Designing a Minibinder for the UPF0102 Protein SAMN02910414_00656

A binder for this site on the bacterial UPF0102 protein SAMN02910414_00656 has to cover hydrophobic side chains without stranding the polar groups among them. One helix displays alanine, tyrosine and methionine around an asparagine, while a neighboring loop and strand expose backbone groups that need hydrogen-bond partners. All structures and outcomes described here are computed predictions, untested by experiment.

Target sequence: MKYNINKRNNKYNKRKVGQEREKQAAVFLEKNGYHIITFNYRNRIGEIDIIARDKESIVFVEVKYRSSARYGWPEEAVDYKKQKNIIAVANYFIMSNNLVDVPMRFDVVSILNNKIEHIQNAFGV

Starting binder, 89 residues: MEVKFEEIDEGFYMVEAVVSEDERLQVWLLKIPKNKKPIYKVQIIRMKGKGEIRMLGLPVKKEQKAKKIFEFPDGEEAMKAALEEVKSL

Backbone model:
């Protein structure tokens, strides 16, 4: 009989690791002059890991993490379904806060073997 | 031309139209529920550049702005305004 102990532990571990990597990404962004607006902006549509401000722009950030460098190439960046969800949640944020004439973009912060890569305008509308 | 809004979630809709080779228009409609009077918002975004999905390490710069956001106390008026913006393409 197979028991789901490993599945349960993996889910917990992934969530804890994700939160730490989101903090790591936020520290990196702050060092580069960004102002963090919020973490884990969630509604019924989906979730955005970090919302930040880069000067005049609102930046919606997806944090990607890999602990292995066996292939230096992670899985595909952000799949199409997730991109659409992130874009929809971002527009919900913009509309809810009446952010007219405010530039916005979607970035990815990729963390691979403690190396941070910031991909600006990784995807968009 | 027939215009069809994509339902993202209950009370949240979007339609996109291609304006030119590298320009697109999106119209977003959002119903914000409130106790007595829901608020309906229509957001219009005009985007320049191709809307390609990007892989890590393939950066392309694109700027996106909400051009208009206006509110309606009436869902029928909000829908009519949204459709009129799309039809003006």
């Amino acid at each position: 009989m197979k028991y789901n102990i490993n599945k349960r532990n993996n889910k917990y571990n992934k969530r804890k690791v994700g939160q730490e990597r989101e903090k790591q990404a936020a520290v990196f962004l702050e060092k580069n002059g960004y102002h963090i607006i919020t973490f884990n902006y969630r509604n019924r549509i989906g979730e955005i890991d970090i919302i930040a401000r880069d000067k005049e722009s609102i930046v919606f950030v997806e944090v990607k993490y890999r602990s292995s460098a066996r292939y230096g190439w992670p899985e595909e960046a952000v799949d199409y379904k997730k991109q659409k969800n992130i874009i929809a949640v971002a527009n919900y944020f913009i509309m809810s806060n009446n952010l007219v004439d405010v530039p916005m973009r979607f970035d990815v912060v990729s963390i691979l073997n403690n190396k941070i890569e910031h991909i600006q305008n990784a995807f968009g509308v | 031309m027939e215009v069809k809004f994509e339902e993202i979630d209950e009370g949240f809709y979007m339609v996109e139209a291609v304006v030119s080779e590298d320009e697109r228009l999106q119209v977003w409609l959002l119903k914000i529920p409130k106790n007595k009077k829901p608020i309906y918002k229509v957001q219009i975004i005009r985007m320049k550049g191709k809307g390609e999905i990007r892989m890590l390490g393939l950066p392309v710069k694109k700027e996106q702005k909400a051009k208009k956001i206006f509110e309606f106390p009436d869902g029928e008026e909000a829908m009519k305004a949204a459709l009129e913006e799309v039809k003006s393409l």

The binder lays F12, W28 and L30 of its sheet against the target helix, and its K41 and Q43 add hydrogen bonds. Binder loop residues Q64 and A66 pair with the target backbone. Each variant is made from the reference, the best design so far, and compared with it. Mutations are always in the binder.

1. The model says D9N weakens the interface. Binder D9 rests against target I45, whereas the asparagine variant cannot be placed reliably. Since the two side chains are similar in size, the lost negative charge may matter, perhaps because target R44 is nearby. The starting design remains the reference.

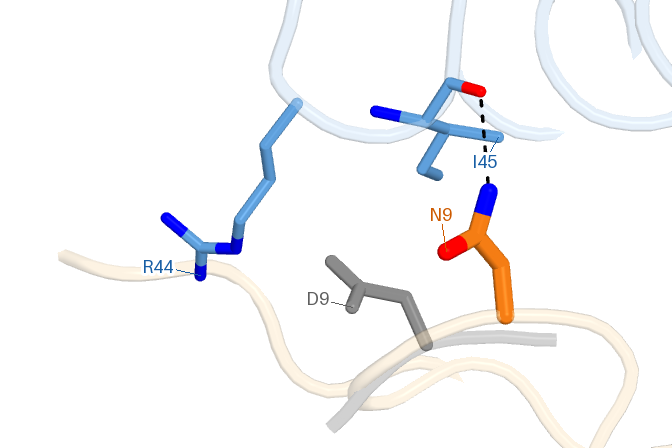
D9N beside target R44 and I45, with the old side chain gray, the new one orange and target residues blue. Only one of the repeated predictions is pictured each time, with dashes for its possible hydrogen bonds; the description keeps to bonds found in a majority of the models.

2. What F12W and I53L do together is reduce predicted binding. Binder F12 sits among target I45, A88, N91 and Y92, while loop residue I53 has no stable partner. No dependable binding mode emerges for the variant. Tryptophan may be too bulky, but the effects are not separated, and both mutations are dropped.

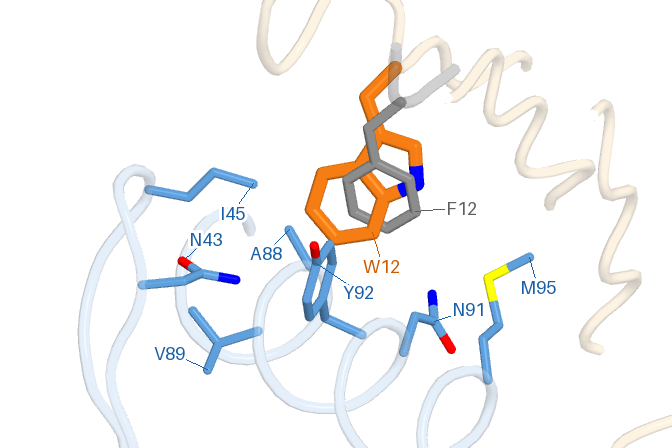
F12W among target I45, A88, N91 and Y92.

3. The E63R variant roughly keeps its predicted affinity. The loop glutamate lies against target P103; arginine finds no lasting contact, and binder K65 also leaves P103. These contacts appear to contribute little here, and the reference is unchanged.

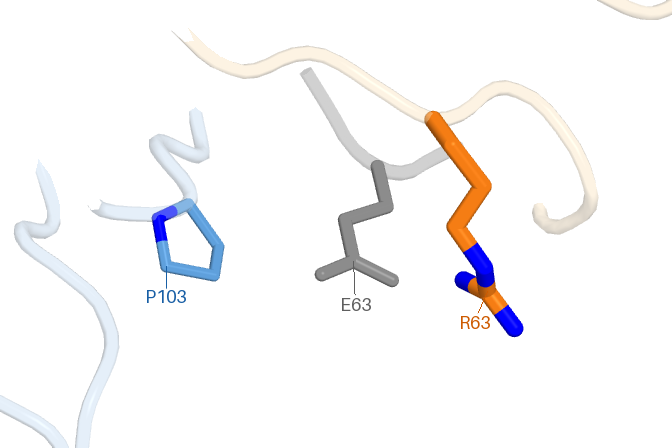
E63R near target P103.

4. Under K62F and F70E, predicted affinity moves sharply upward. Neither original residue contacts the target consistently. The new loop phenylalanine only grazes target V125, E70 on the fifth strand has no partner, and binder K65 loses target P103. The contacts do not explain the gain or show which mutation supplies it. Both enter the reference.

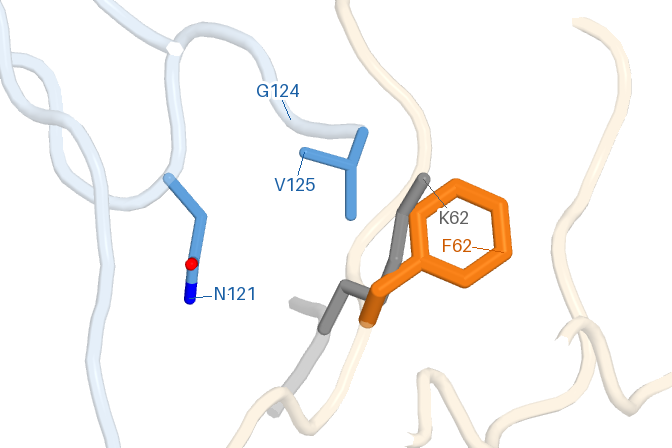
K62F with target N121, G124 and V125.

5. Once K41H and I69N are in the sequence, affinity is expected to be much lower. Binder K41 lies along target M95 and hydrogen-bonds to its backbone and to target N98, while binder I69 covers target N98 and V100. The variant has no reliable placement and is discarded. Histidine may lack the reach, or asparagine the nonpolar surface, that this patch needs.

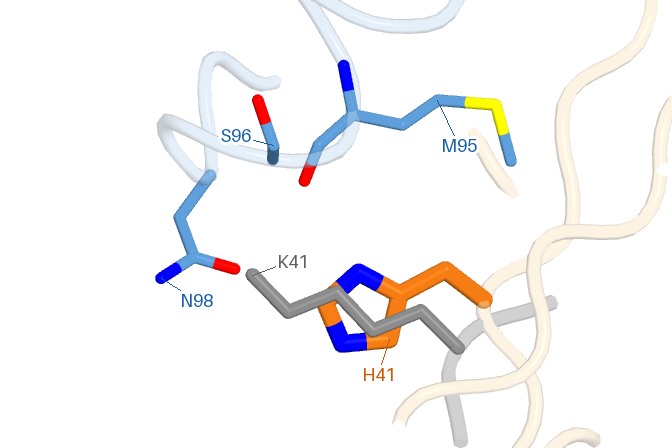
K41H beside target M95, S96 and N98.

6. The model says I8F strengthens the interface. On the first strand, isoleucine touches only target I45, whereas phenylalanine also reaches target K84 and A88. The larger ring plausibly extends the hydrophobic cover onto the helix. Binder E6 gains a salt bridge with target K84, and binder K65 regains target P103. I8F joins the reference.

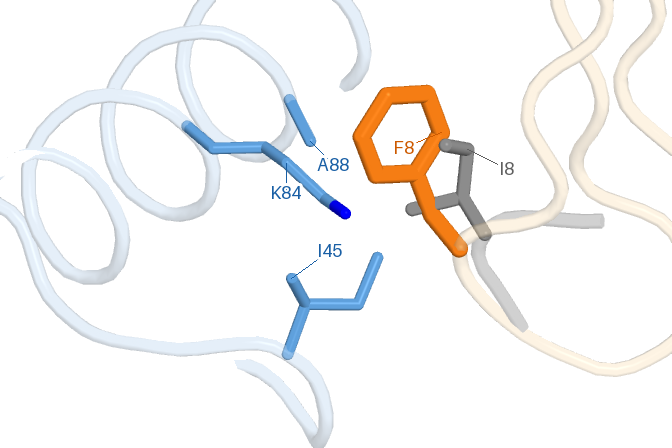
I8F with target I45, K84 and A88.

7. What Q43L does is greatly reduce predicted binding. Binder Q43, on the fourth strand, hydrogen-bonds to target N91 and leans on target M95. Leucine touches both but cannot form the bond, which probably leaves a polar amide covered and unsatisfied. The reference keeps glutamine.

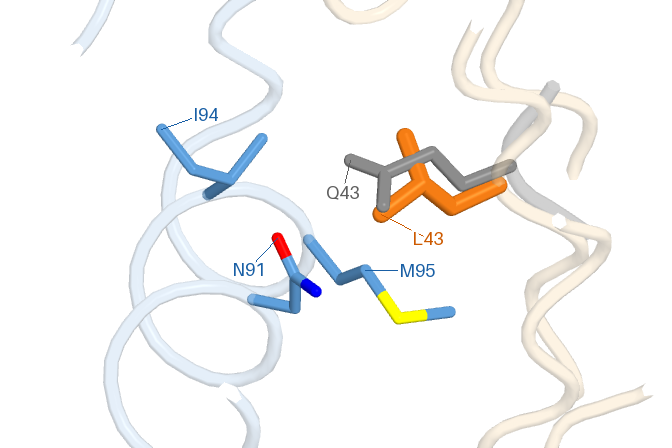
Q43L facing target N91, I94 and M95.

8. The K67E variant gains predicted affinity. Both lysine and glutamate, on the fifth strand, merely brush target V100 and D101. The contacts offer no explanation, particularly as the mutation puts a negative charge near an aspartate. K67E is carried forward with I8F, K62F and F70E.

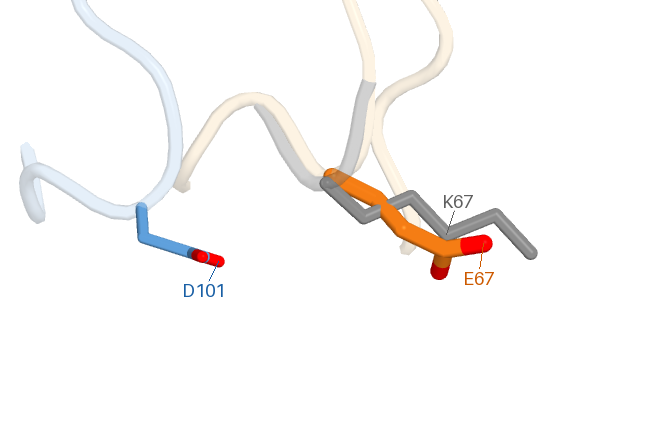
K67E near target D101.

9. Under A66E, computed affinity falls steeply. The backbone of binder A66 hydrogen-bonds to that of target D101, and the variant finds no convincing fit. Such close pairing may leave little room for a long, charged side chain. Alanine stays.

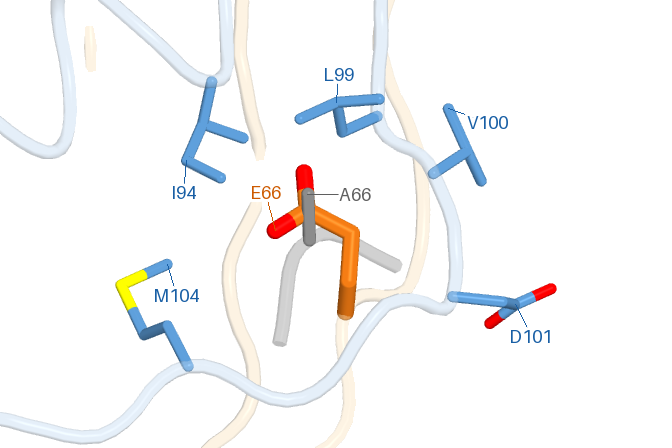
A66E, overlaid on the reference complex, with target I94, L99, V100, D101 and M104.

10. Once Q43N is in the sequence, predicted affinity is much lower. Asparagine still touches target M95 but loses the hydrogen bond to target N91, and binder K65 parts from target P103. Taken with Q43L, this suggests that the position needs both an amide and the length to deliver it. The reference stands.

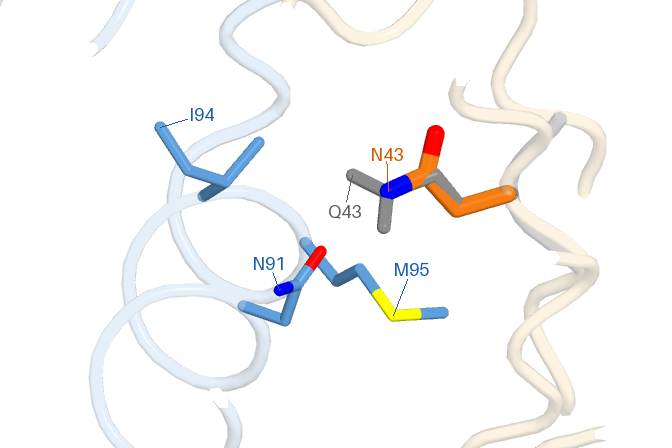
Q43N facing target N91, I94 and M95.

11. The model says I69M greatly weakens the interface. Methionine keeps target N98 and V100 but exchanges target I94 for M95, and binder Q43 loses its bond to target N91. New contacts from binder F62 to target N121 and G124, and from binder Q64 to target F106, apparently do not compensate. Isoleucine is retained.

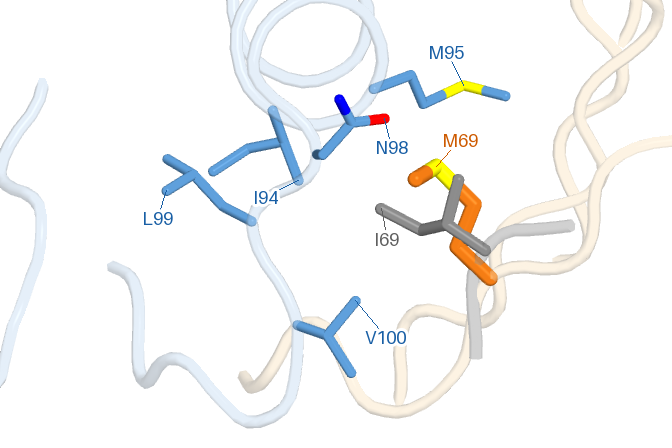
I69M among target I94, M95, N98 and V100.

12. What I44V does is sharply reduce predicted binding. Binder I44, on the fourth strand, has no persistent target contact, yet the variant cannot be positioned with confidence. The contacts do not account for this; isoleucine may support the fold next to binder Q43. The mutation is dropped.

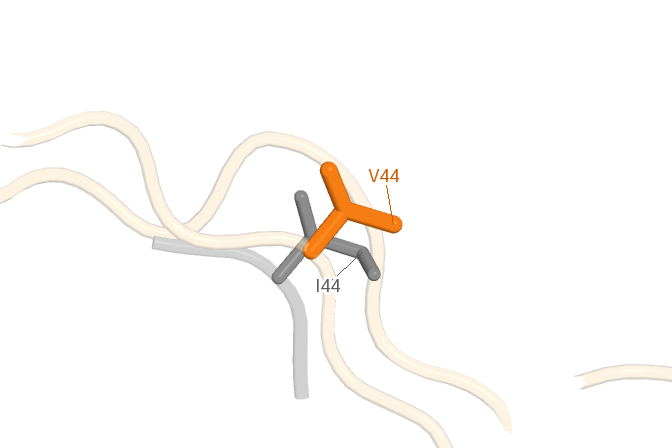
I44V, overlaid on the reference complex, with no target residue close enough to draw.

13. The Q43L variant, now made from a reference containing K67E, again loses much of its predicted affinity. Leucine removes the group that bonds to target N91, and this time no reliable complex emerges. The repeat supports a need for that hydrogen bond, and glutamine stays.

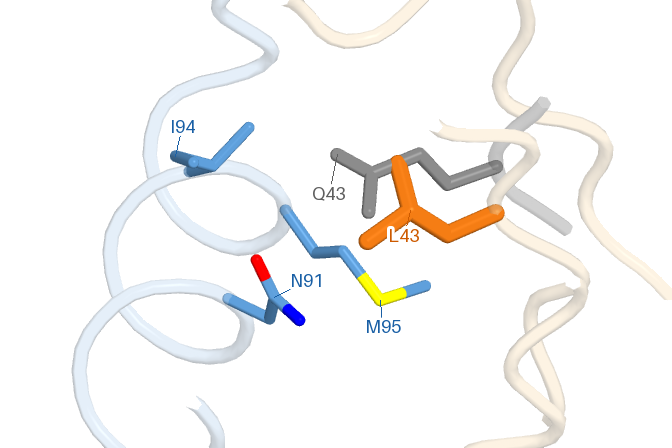
Q43L with target N91, I94 and M95.

14. Under I69V, modelled affinity drops a long way. Isoleucine nestles against target I94, N98 and V100, while the valine variant has no well-defined placement. With smaller valine and unbranched methionine both faring poorly, the patch seems to select for shape as well as hydrophobicity. The reference is unchanged.

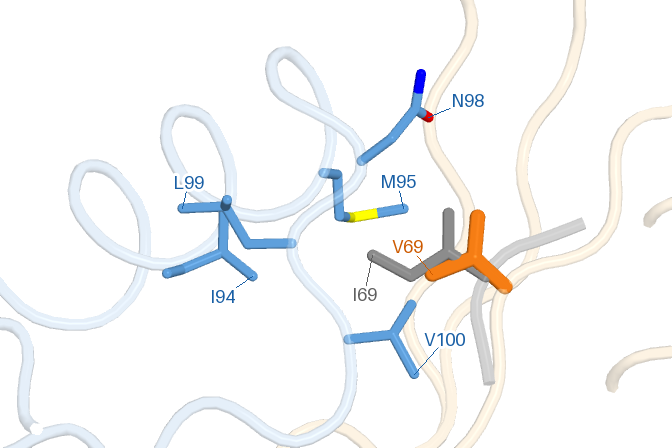
I69V among target I94, M95, N98 and V100.

15. Once L30W and E63M are in the sequence, predicted affinity is far lower. Binder position 30, on the third strand, keeps target Y92 and M95 and adds N91, while binder position 63 stays unengaged. Binder E10 and F12 gain target R44, and binder I32 gains target M95. However, binder D9, F12 and W28 lose target I45, A88 and M95, respectively. Tryptophan may displace its neighbors, although its effect is not isolated. Neither mutation is kept.

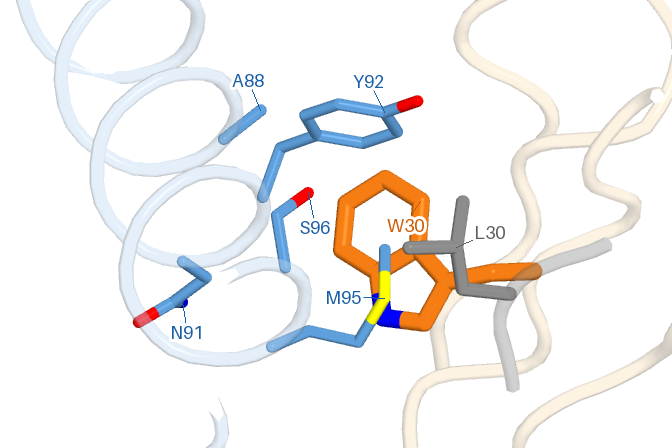
L30W against target A88, N91, Y92 and M95.

16. The model says K65M severely weakens the interface. The loop lysine lies against target D101 and P103; methionine instead meets target N91, and the binder shifts on the target. A positive charge near the aspartate may help hold the loop in register. Lysine is retained.

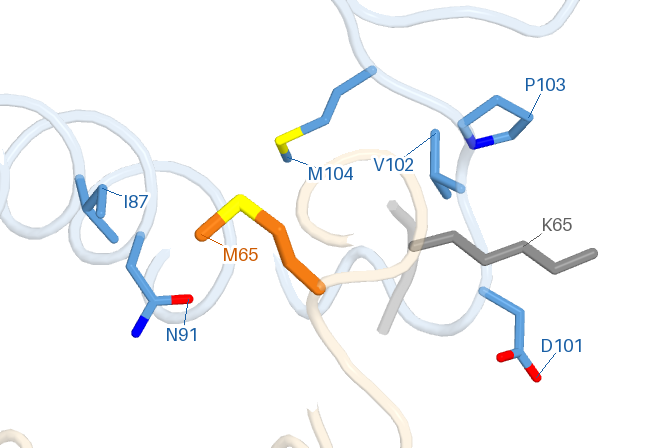
K65M with target N91, D101, P103 and M104.

17. What F12Y and K65Q do together is greatly reduce predicted binding, leaving no trustworthy arrangement of the complex. Tyrosine adds a hydroxyl to the ring that sat among target I45, A88, N91 and Y92, and glutamine removes the charge beside target D101. Either could be responsible, and both are discarded.

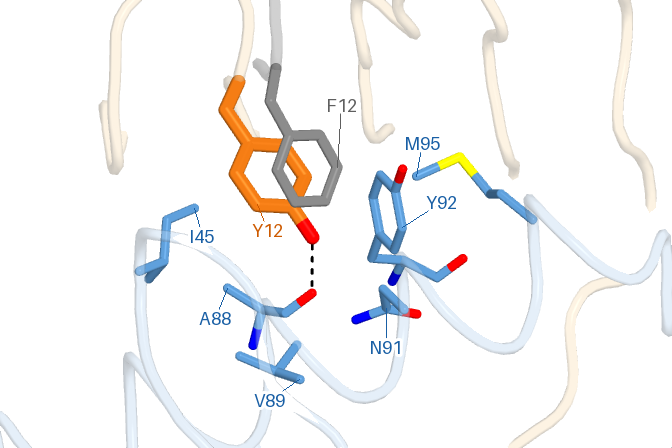
F12Y among target I45, A88, N91 and Y92.

18. The K61P variant suffers a large loss of predicted affinity. Binder K61 hydrogen-bonds to the backbone of target N121. Proline cannot donate such a bond and also constrains the loop, either of which might explain why the variant has no settled placement. The reference stands.

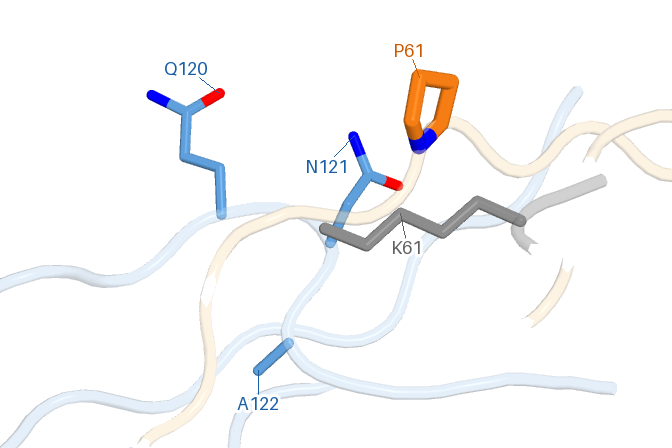
K61P, overlaid on the reference complex, near target Q120, N121 and A122.

19. Under Q64K, predicted affinity moves far downward. Binder Q64 pairs backbone to backbone with target M104 and touches target V125; lysine only skims target V100, D101 and M104. The binder shifts, gaining contacts at target Y92 and V100, but its W28, K41 and Q43 lose contacts with target A88, M95 and N91, respectively. Glutamine thus seems to help align the whole interface, and it is retained.

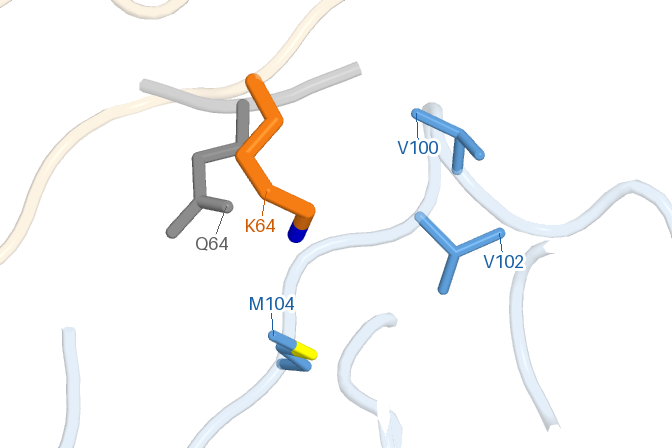
Q64K, with the designs superimposed, near target V100, V102 and M104.

The best design is variant 8, which carries I8F, K62F, K67E and F70E. Its interface is modelled with confidence, and it is predicted to bind far better than the starting design.

Final sequence: MEVKFEEFDEGFYMVEAVVSEDERLQVWLLKIPKNKKPIYKVQIIRMKGKGEIRMLGLPVKFEQKAEKIEEFPDGEEAMKAALEEVKSL

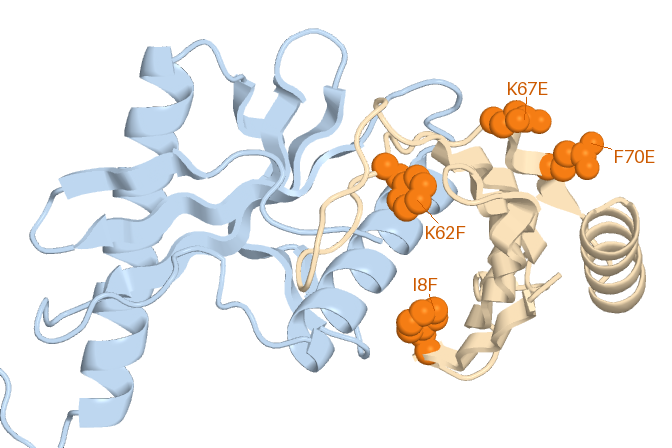
The final complex, with the target pale blue, the binder pale orange and side chains that differ from the start as orange spheres.

The predictions favor a fitted hydrophobic surface over target I45, A88, Y92 and M95, supplied by binder F8, F12, W28 and L30, with isoleucine at binder position 69 against target I94 and V100. Beside that surface they favor long polar side chains: binder Q43 for target N91, and binder K41 for target N98 and the M95 backbone. At the edge, acidic binder residues E6 and D9 form salt bridges with target K84 and R44 in the final model.

In the binder loop, the predictions favor K61 reaching the backbone of target N121, K65 beside target D101, and Q64 and a small A66 pairing with the backbone of target M104 and D101. They also favor binder E67 and the combination of F62 and E70, for reasons the contacts leave open. They disfavor neutralizing binder D9, shortening or removing the amide side chain at binder position 43, reshaping binder I44 or I69, and adding new contacts at the expense of those already made with the target helix.